Researcher: The target is a PqqD family protein from Desulfurococcales, and the binder is an antibody Fv.

The target sequence: MIFKRFKGIRIEREQWLKSIPVRVVEDYTEDDNGIVTILVELEYRGLIGKIIKAISITPPPKYKRIVLDKIGSVVWKMCDGKHTVEDIIKKLMSITGLSRRNVELAVYHYIKTLVMKGLIELKIPEK

The starting design: VH: EVKLVESGGGLVKPGGSLKLSCAASGFDFDDDLMSWVRQTPEKRLEWVVSINITGRAIYLDSVKGRFTVSRDNARNILYLQMTSLRSEDTAMYFCARTLLKLNSNFYQMIVWGAGTSVTVSS VL: DVLMTQTPLSLPVSLGDQASISCRSSQTLLESDGFDDLDWFLQKPGQSPKLLIYKVSNRASGVPDRFSGSGSGTDFTLKISRVEAEDLGVYYCFQDDFGYFTFGGGTKLEIK

How does it sit?

Modeller: The structures are computed, and every verdict on binding is a prediction from a modelled interface, not a measurement. Numbering is sequential along each chain.

Heavy N52 and I53 in CDR-H2, and L100 and L102 in CDR-H3, gather around target K117. Aspartates in heavy CDR-H1 pair with target R45 and K64. Light F98 in CDR-L3 lies against target F6, Y108, K112 and V115, while light CDR-L1 runs along the target from R101 to K112.

Researcher: What happens with light D96->K and D97->E?

Modeller: That variant ranks far lower, so the starting design stays. Light D96 has a backbone hydrogen bond to target K112 and touches M116, and light D97 rests on target F6. The variant cannot be placed reliably, so its contacts are unknown. A lysine near target K112 may be repelled, but the two changes are not separated here.

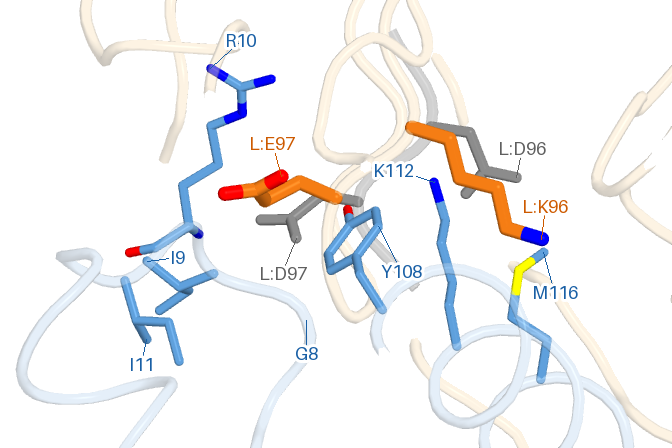
Light D96->K and D97->E, laid onto the earlier pose near target R10, K112 and M116, with old side chains gray, new ones orange and target residues blue. Each close-up shows one of several predicted models, with close polar atoms joined by dashes; the text goes by what most predictions agree on, which may be fewer bonds.

Researcher: And light F98->G?

Modeller: It is predicted to be severely damaging and is dropped. No dependable pose emerges. Glycine removes the ring that spans target F6, Y108, K112 and V115, and it probably loosens the loop too.

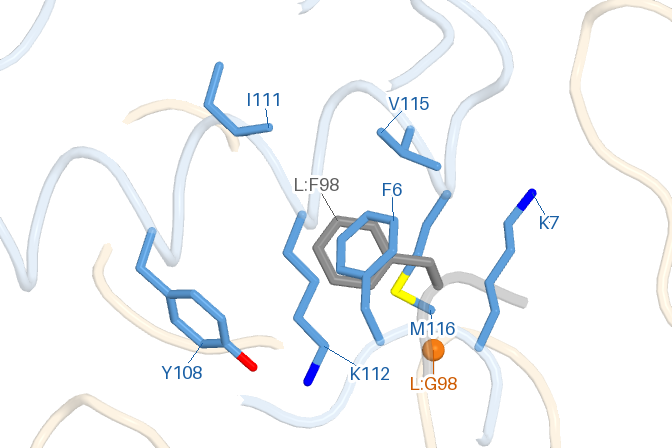
Light F98->G among target F6, Y108, K112 and V115.

Researcher: What about heavy Y107->L?

Modeller: It ranks about the same and is not kept. Neither side chain at this CDR-H3 position holds a lasting contact with the target, so there seems little to gain or lose.

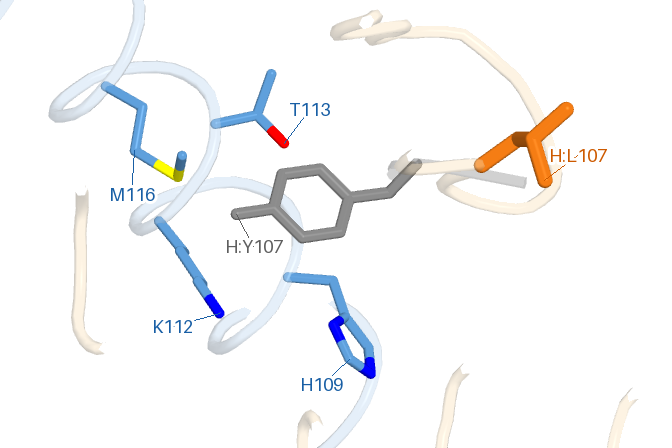
Heavy Y107->L with target H109, K112, T113 and M116.

Researcher: How does heavy N52->Q fare?

Modeller: This variant is expected to be a stronger binder and becomes the current lead. Glutamine keeps the asparagine's packing against target K117 and G118 and adds a hydrogen bond to the backbone of V115. Its extra methylene plausibly brings the amide within reach.

The pose also shifts. Heavy D30 trades its salt bridge with target R45 for one with K64, and light E31 meets target R10, so the benefit may not be purely local.

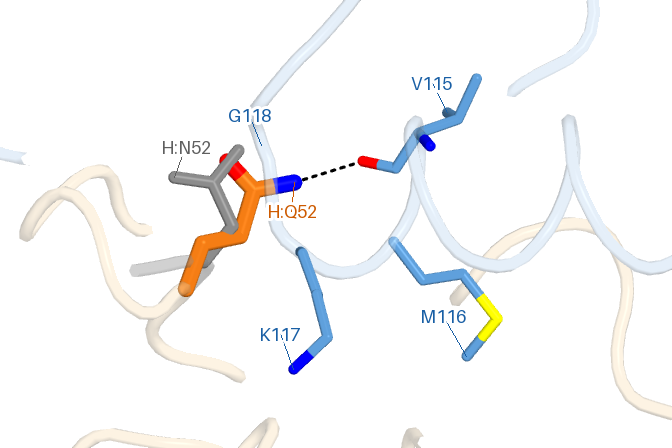
Heavy N52->Q beside target V115, K117 and G118.

Researcher: What does light D97->Q do on that background?

Modeller: It is predicted to be tolerated, with no clear gain, and the current lead stands. In this pose light D97 forms a salt bridge with target R5. Glutamine lies against target G8 instead, and light E31 leaves target R10. The charge pair appears dispensable.

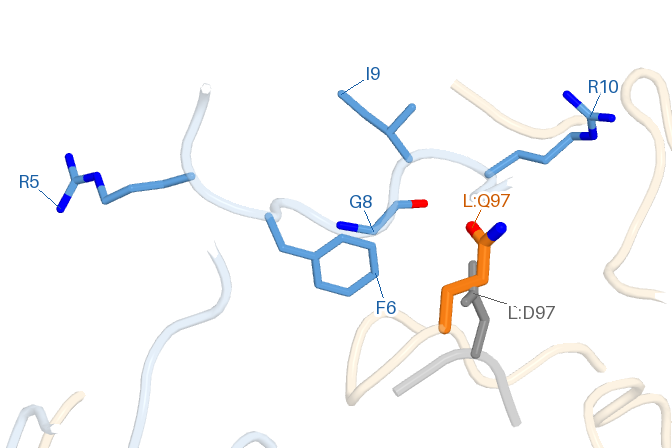
Light D97->Q near target R5, G8 and R10.

Researcher: And heavy Q52->I with light F98->L?

Modeller: The calculation strongly disfavors the pair, which is set aside without a trustworthy pose. Isoleucine cannot make glutamine's side-chain hydrogen bond to target V115, and leucine lacks the flat ring that meets target F6 and Y108. Either loss, or both, could be responsible.

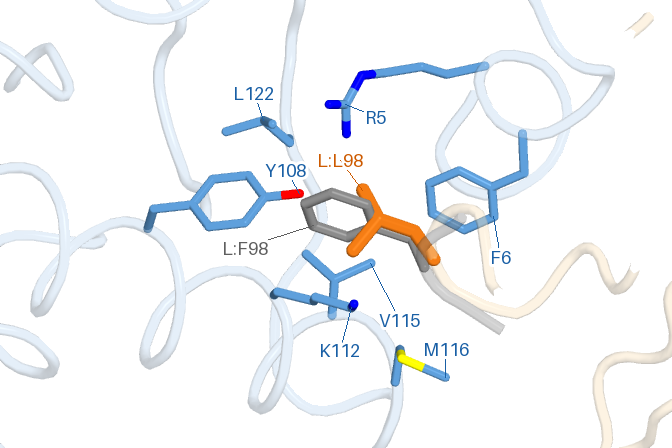
Light F98->L with target F6, Y108, K112 and V115.

Researcher: What about heavy D31->F, in CDR-H1?

Modeller: It ranks lower, so aspartate stays. Phenylalanine retains the backbone hydrogen bond to target K117 and lies against K64 and I66, but gives up the salt bridge to K64. Heavy I53 also loses its packing with target K117. The added nonpolar contact apparently does not repay those losses.

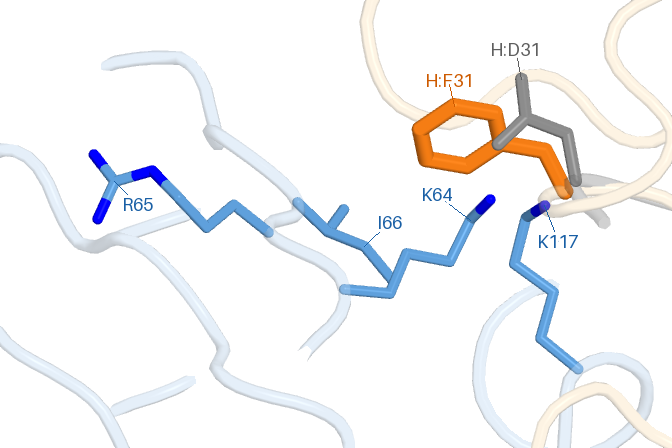
Heavy D31->F beside target K64, I66 and K117.

Researcher: How do light S32->D and F35->V come out?

Modeller: About level with the current lead, and neither is adopted. Light S32 only grazes target R13, whereas aspartate forms a salt bridge with R101 but sits near the like charge of E104. Light F35 covers target E104, L105 and Y108, while valine reaches only Y108. Elsewhere, heavy F106 gains target H109, and light D33 loses its backbone hydrogen bond to target R101. These trades may cancel.

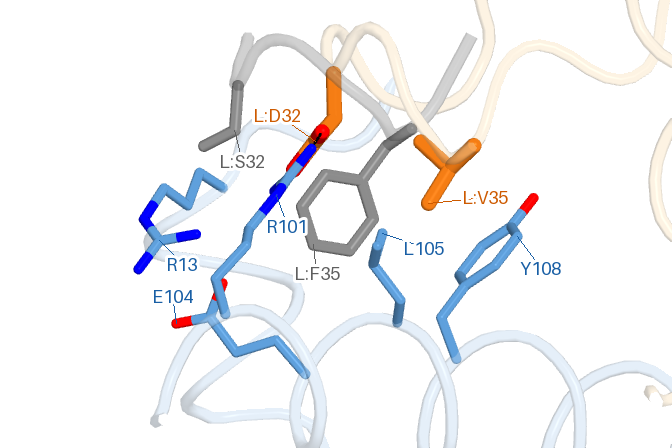
Light S32->D and F35->V with target R13, R101, E104, L105 and Y108.

Researcher: And light D96->E with Y100->F?

Modeller: The combination is computed to be unfavorable and is dropped. Glutamate keeps the salt bridge to target K112 and the contact with M116, but the backbone hydrogen bond to K112 goes. Light F100 still touches target F6 and K7 and adds F3. Across the interface, heavy I53 loses its backbone bond to target K117. Losing those bonds may outweigh the extra packing, though neither change can be blamed alone.

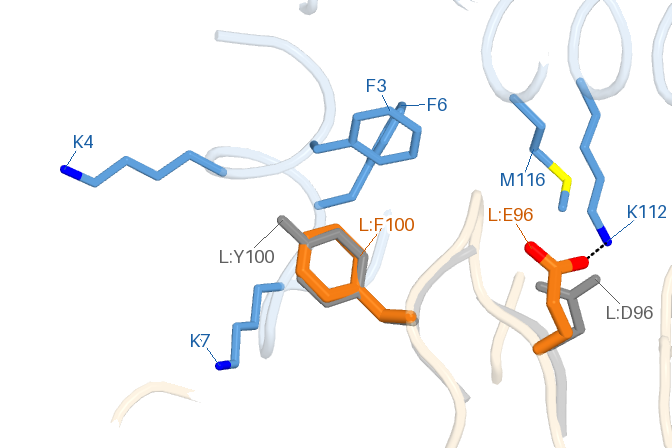
Light D96->E and Y100->F near target F3, F6, K7, K112 and M116.

Researcher: What about heavy T54->V together with light D97->Q?

Modeller: This variant ranks higher, and both changes join heavy Q52 in the current lead. Valine rests on target G118 as threonine does, with a methyl in place of the hydroxyl. Light Q97 gives up the salt bridge to target R5 and lies against R10. Light CDR-L1 also resettles: E31 hydrogen-bonds to target Y108 and S32 to the backbone of target I11, while light L30 and F35 lose some packing.

Since light D97->Q alone makes little difference, the gain seems to need the valine, by itself or in combination. A nonpolar group may be easier to bury against target G118, but that unchanged contact does not establish a reason.

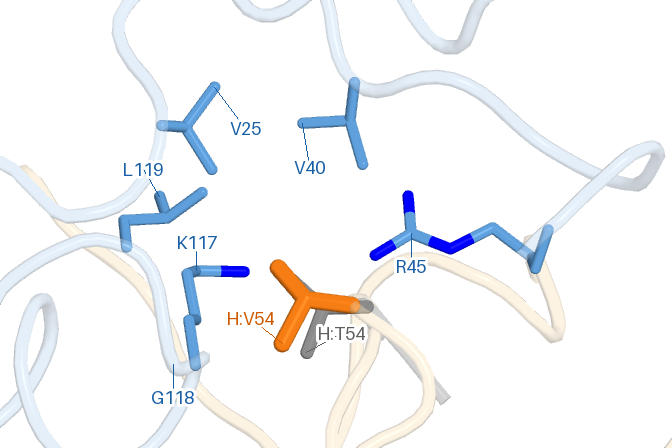
Heavy T54->V with target V25, V40, G118 and L119.

Researcher: What does light F98->V give?

Modeller: It is expected to be a much weaker binder, so phenylalanine remains. Valine still touches target F6, K112 and V115 and adds M116, but no longer reaches Y108. Light E31 loses its hold on target Y108 as well. New light CDR-L1 contacts with target G8 and I11 do not compensate, which suggests that reaching Y108 is an important part of the ring's role.

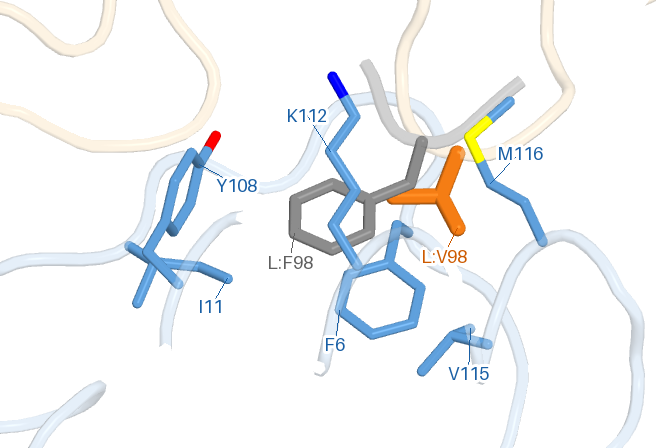
Light F98->V among target F6, Y108, K112, V115 and M116.

Researcher: And heavy I53->V?

Modeller: The change is computed to be roughly neutral and is not carried forward. Valine preserves both the packing and the backbone-to-backbone hydrogen bond with target K117. Heavy V54 gains contacts with target K117 and L119, while light E31 loses packing with target Y108. A smaller branched side chain seems sufficient.

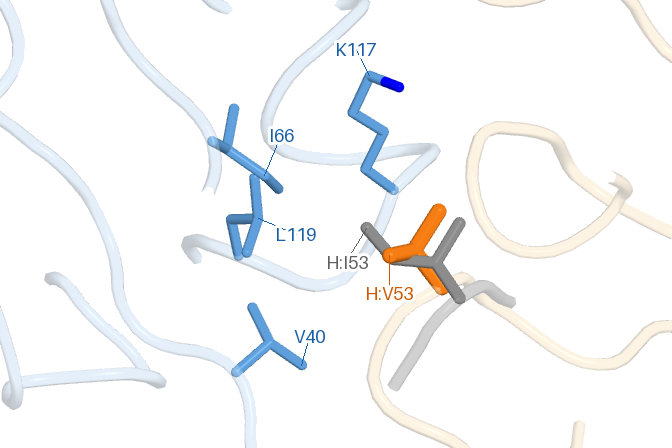
Heavy I53->V beside target V40, I66, K117 and L119.

Researcher: How about heavy I53->F with heavy S104->R?

Modeller: They are disfavored by the calculation and dropped. Phenylalanine meets target V40, L42 and K64, but loses isoleucine's packing and backbone bond with K117. Heavy position 104 only brushes target H109, as serine or arginine. The loss at target K117 is the more visible explanation, although the changes are not isolated.

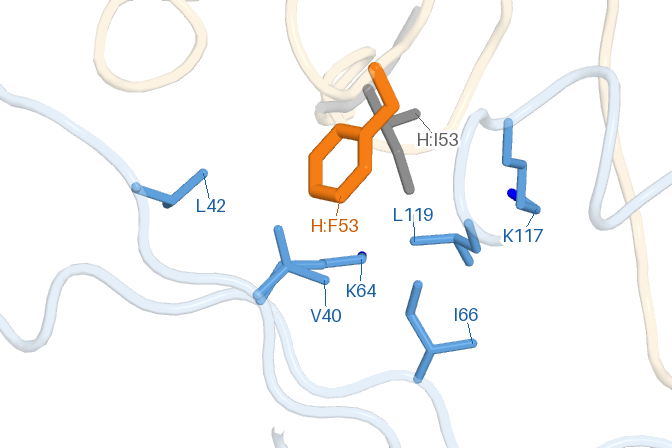
Heavy I53->F with target V40, L42, K64 and K117.

Researcher: And heavy D28->E with light L30->W?

Modeller: The ranking hardly moves, so the current lead stays. Heavy position 28 has no persistent contact either way. Light L30 merely skims target R10, whereas tryptophan lies against W16 and Y108, and light F35 and D96 gain contacts too. However, light E31 and S32 lose their hydrogen bonds to target Y108 and I11. The loop appears to exchange polar contacts for packing of similar value.

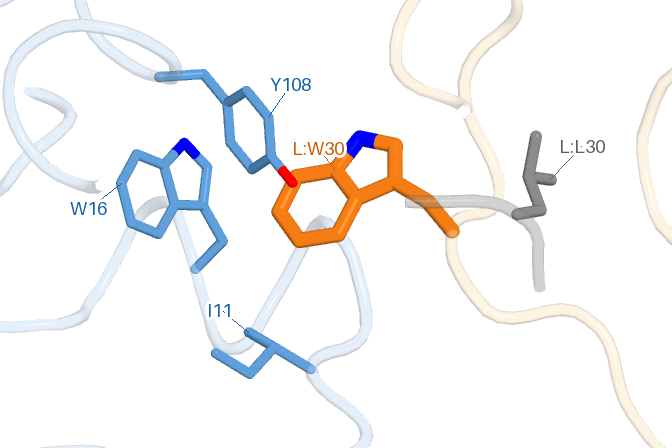
Light L30->W near target I11, W16 and Y108.

Researcher: What about heavy K101->Y with light F35->Y?

Modeller: Together they are predicted to be damaging, and neither is kept. Heavy K101 has a backbone hydrogen bond to target H109, while its replacement only grazes T113. Light Y35 keeps target L105 and adds Y108, but light D33 loses its backbone bond to target R101. The tyrosines may displace their loops, though their separate effects are unknown.

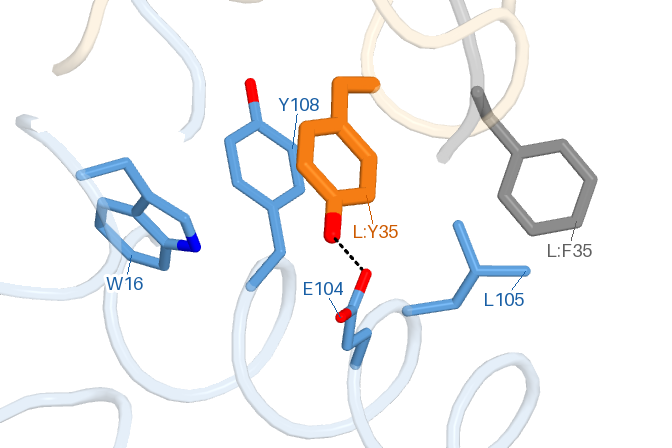
Light F35->Y near target E104, L105 and Y108, with the old binder laid onto the new pose.

Researcher: And light A60->F?

Modeller: It is predicted to be tolerated, ranking about the same, and is not adopted. Neither residue at this CDR-L2 position steadily engages the target. Heavy CDR-H3 picks up packing and light T28 loses a backbone bond to target R10, but no direct contact explains those shifts.

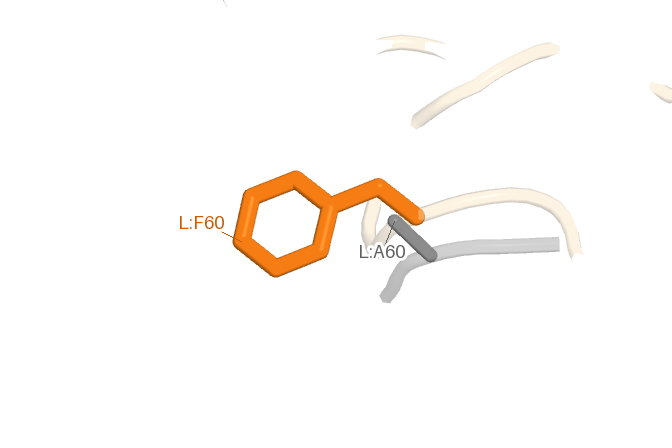
Light A60->F, with no target residue close enough to be drawn.

Researcher: Which design comes out best overall?

Modeller: The one carrying heavy N52->Q, heavy T54->V and light D97->Q. It ranks far higher than the start, and its predicted interface is moderately confident.

Its sequence: VH: EVKLVESGGGLVKPGGSLKLSCAASGFDFDDDLMSWVRQTPEKRLEWVVSIQIVGRAIYLDSVKGRFTVSRDNARNILYLQMTSLRSEDTAMYFCARTLLKLNSNFYQMIVWGAGTSVTVSS VL: DVLMTQTPLSLPVSLGDQASISCRSSQTLLESDGFDDLDWFLQKPGQSPKLLIYKVSNRASGVPDRFSGSGSGTDFTLKISRVEAEDLGVYYCFQDQFGYFTFGGGTKLEIK

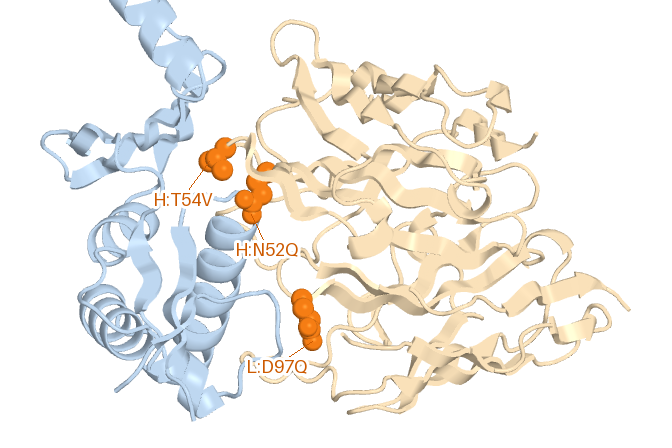
The whole final complex, with the target pale blue, the binder pale orange and side chains that differ from the start as orange spheres.

Researcher: So what does this target want from a binder?

Modeller: The predictions favor an aromatic ring at light 98, spanning target F6, Y108, K112 and V115. Around target V115 to G118, they favor an amide with glutamine's reach at heavy 52, isoleucine or valine at heavy 53, and a small nonpolar valine at heavy 54, seen only alongside light Q97. Heavy L100 and L102 add nonpolar packing nearby, though no variant tests them. Aspartate is favored at heavy 31, facing target K64, and probably at light 96, near target K112.

They disfavor shrinking light F98 or trading the charge at heavy 31 for a ring. Extra bulk is no dependable gain either: several variants that add packing while losing backbone hydrogen bonds to target K117, K112 or H109 rank lower, and changes at positions that do not touch the target make little difference.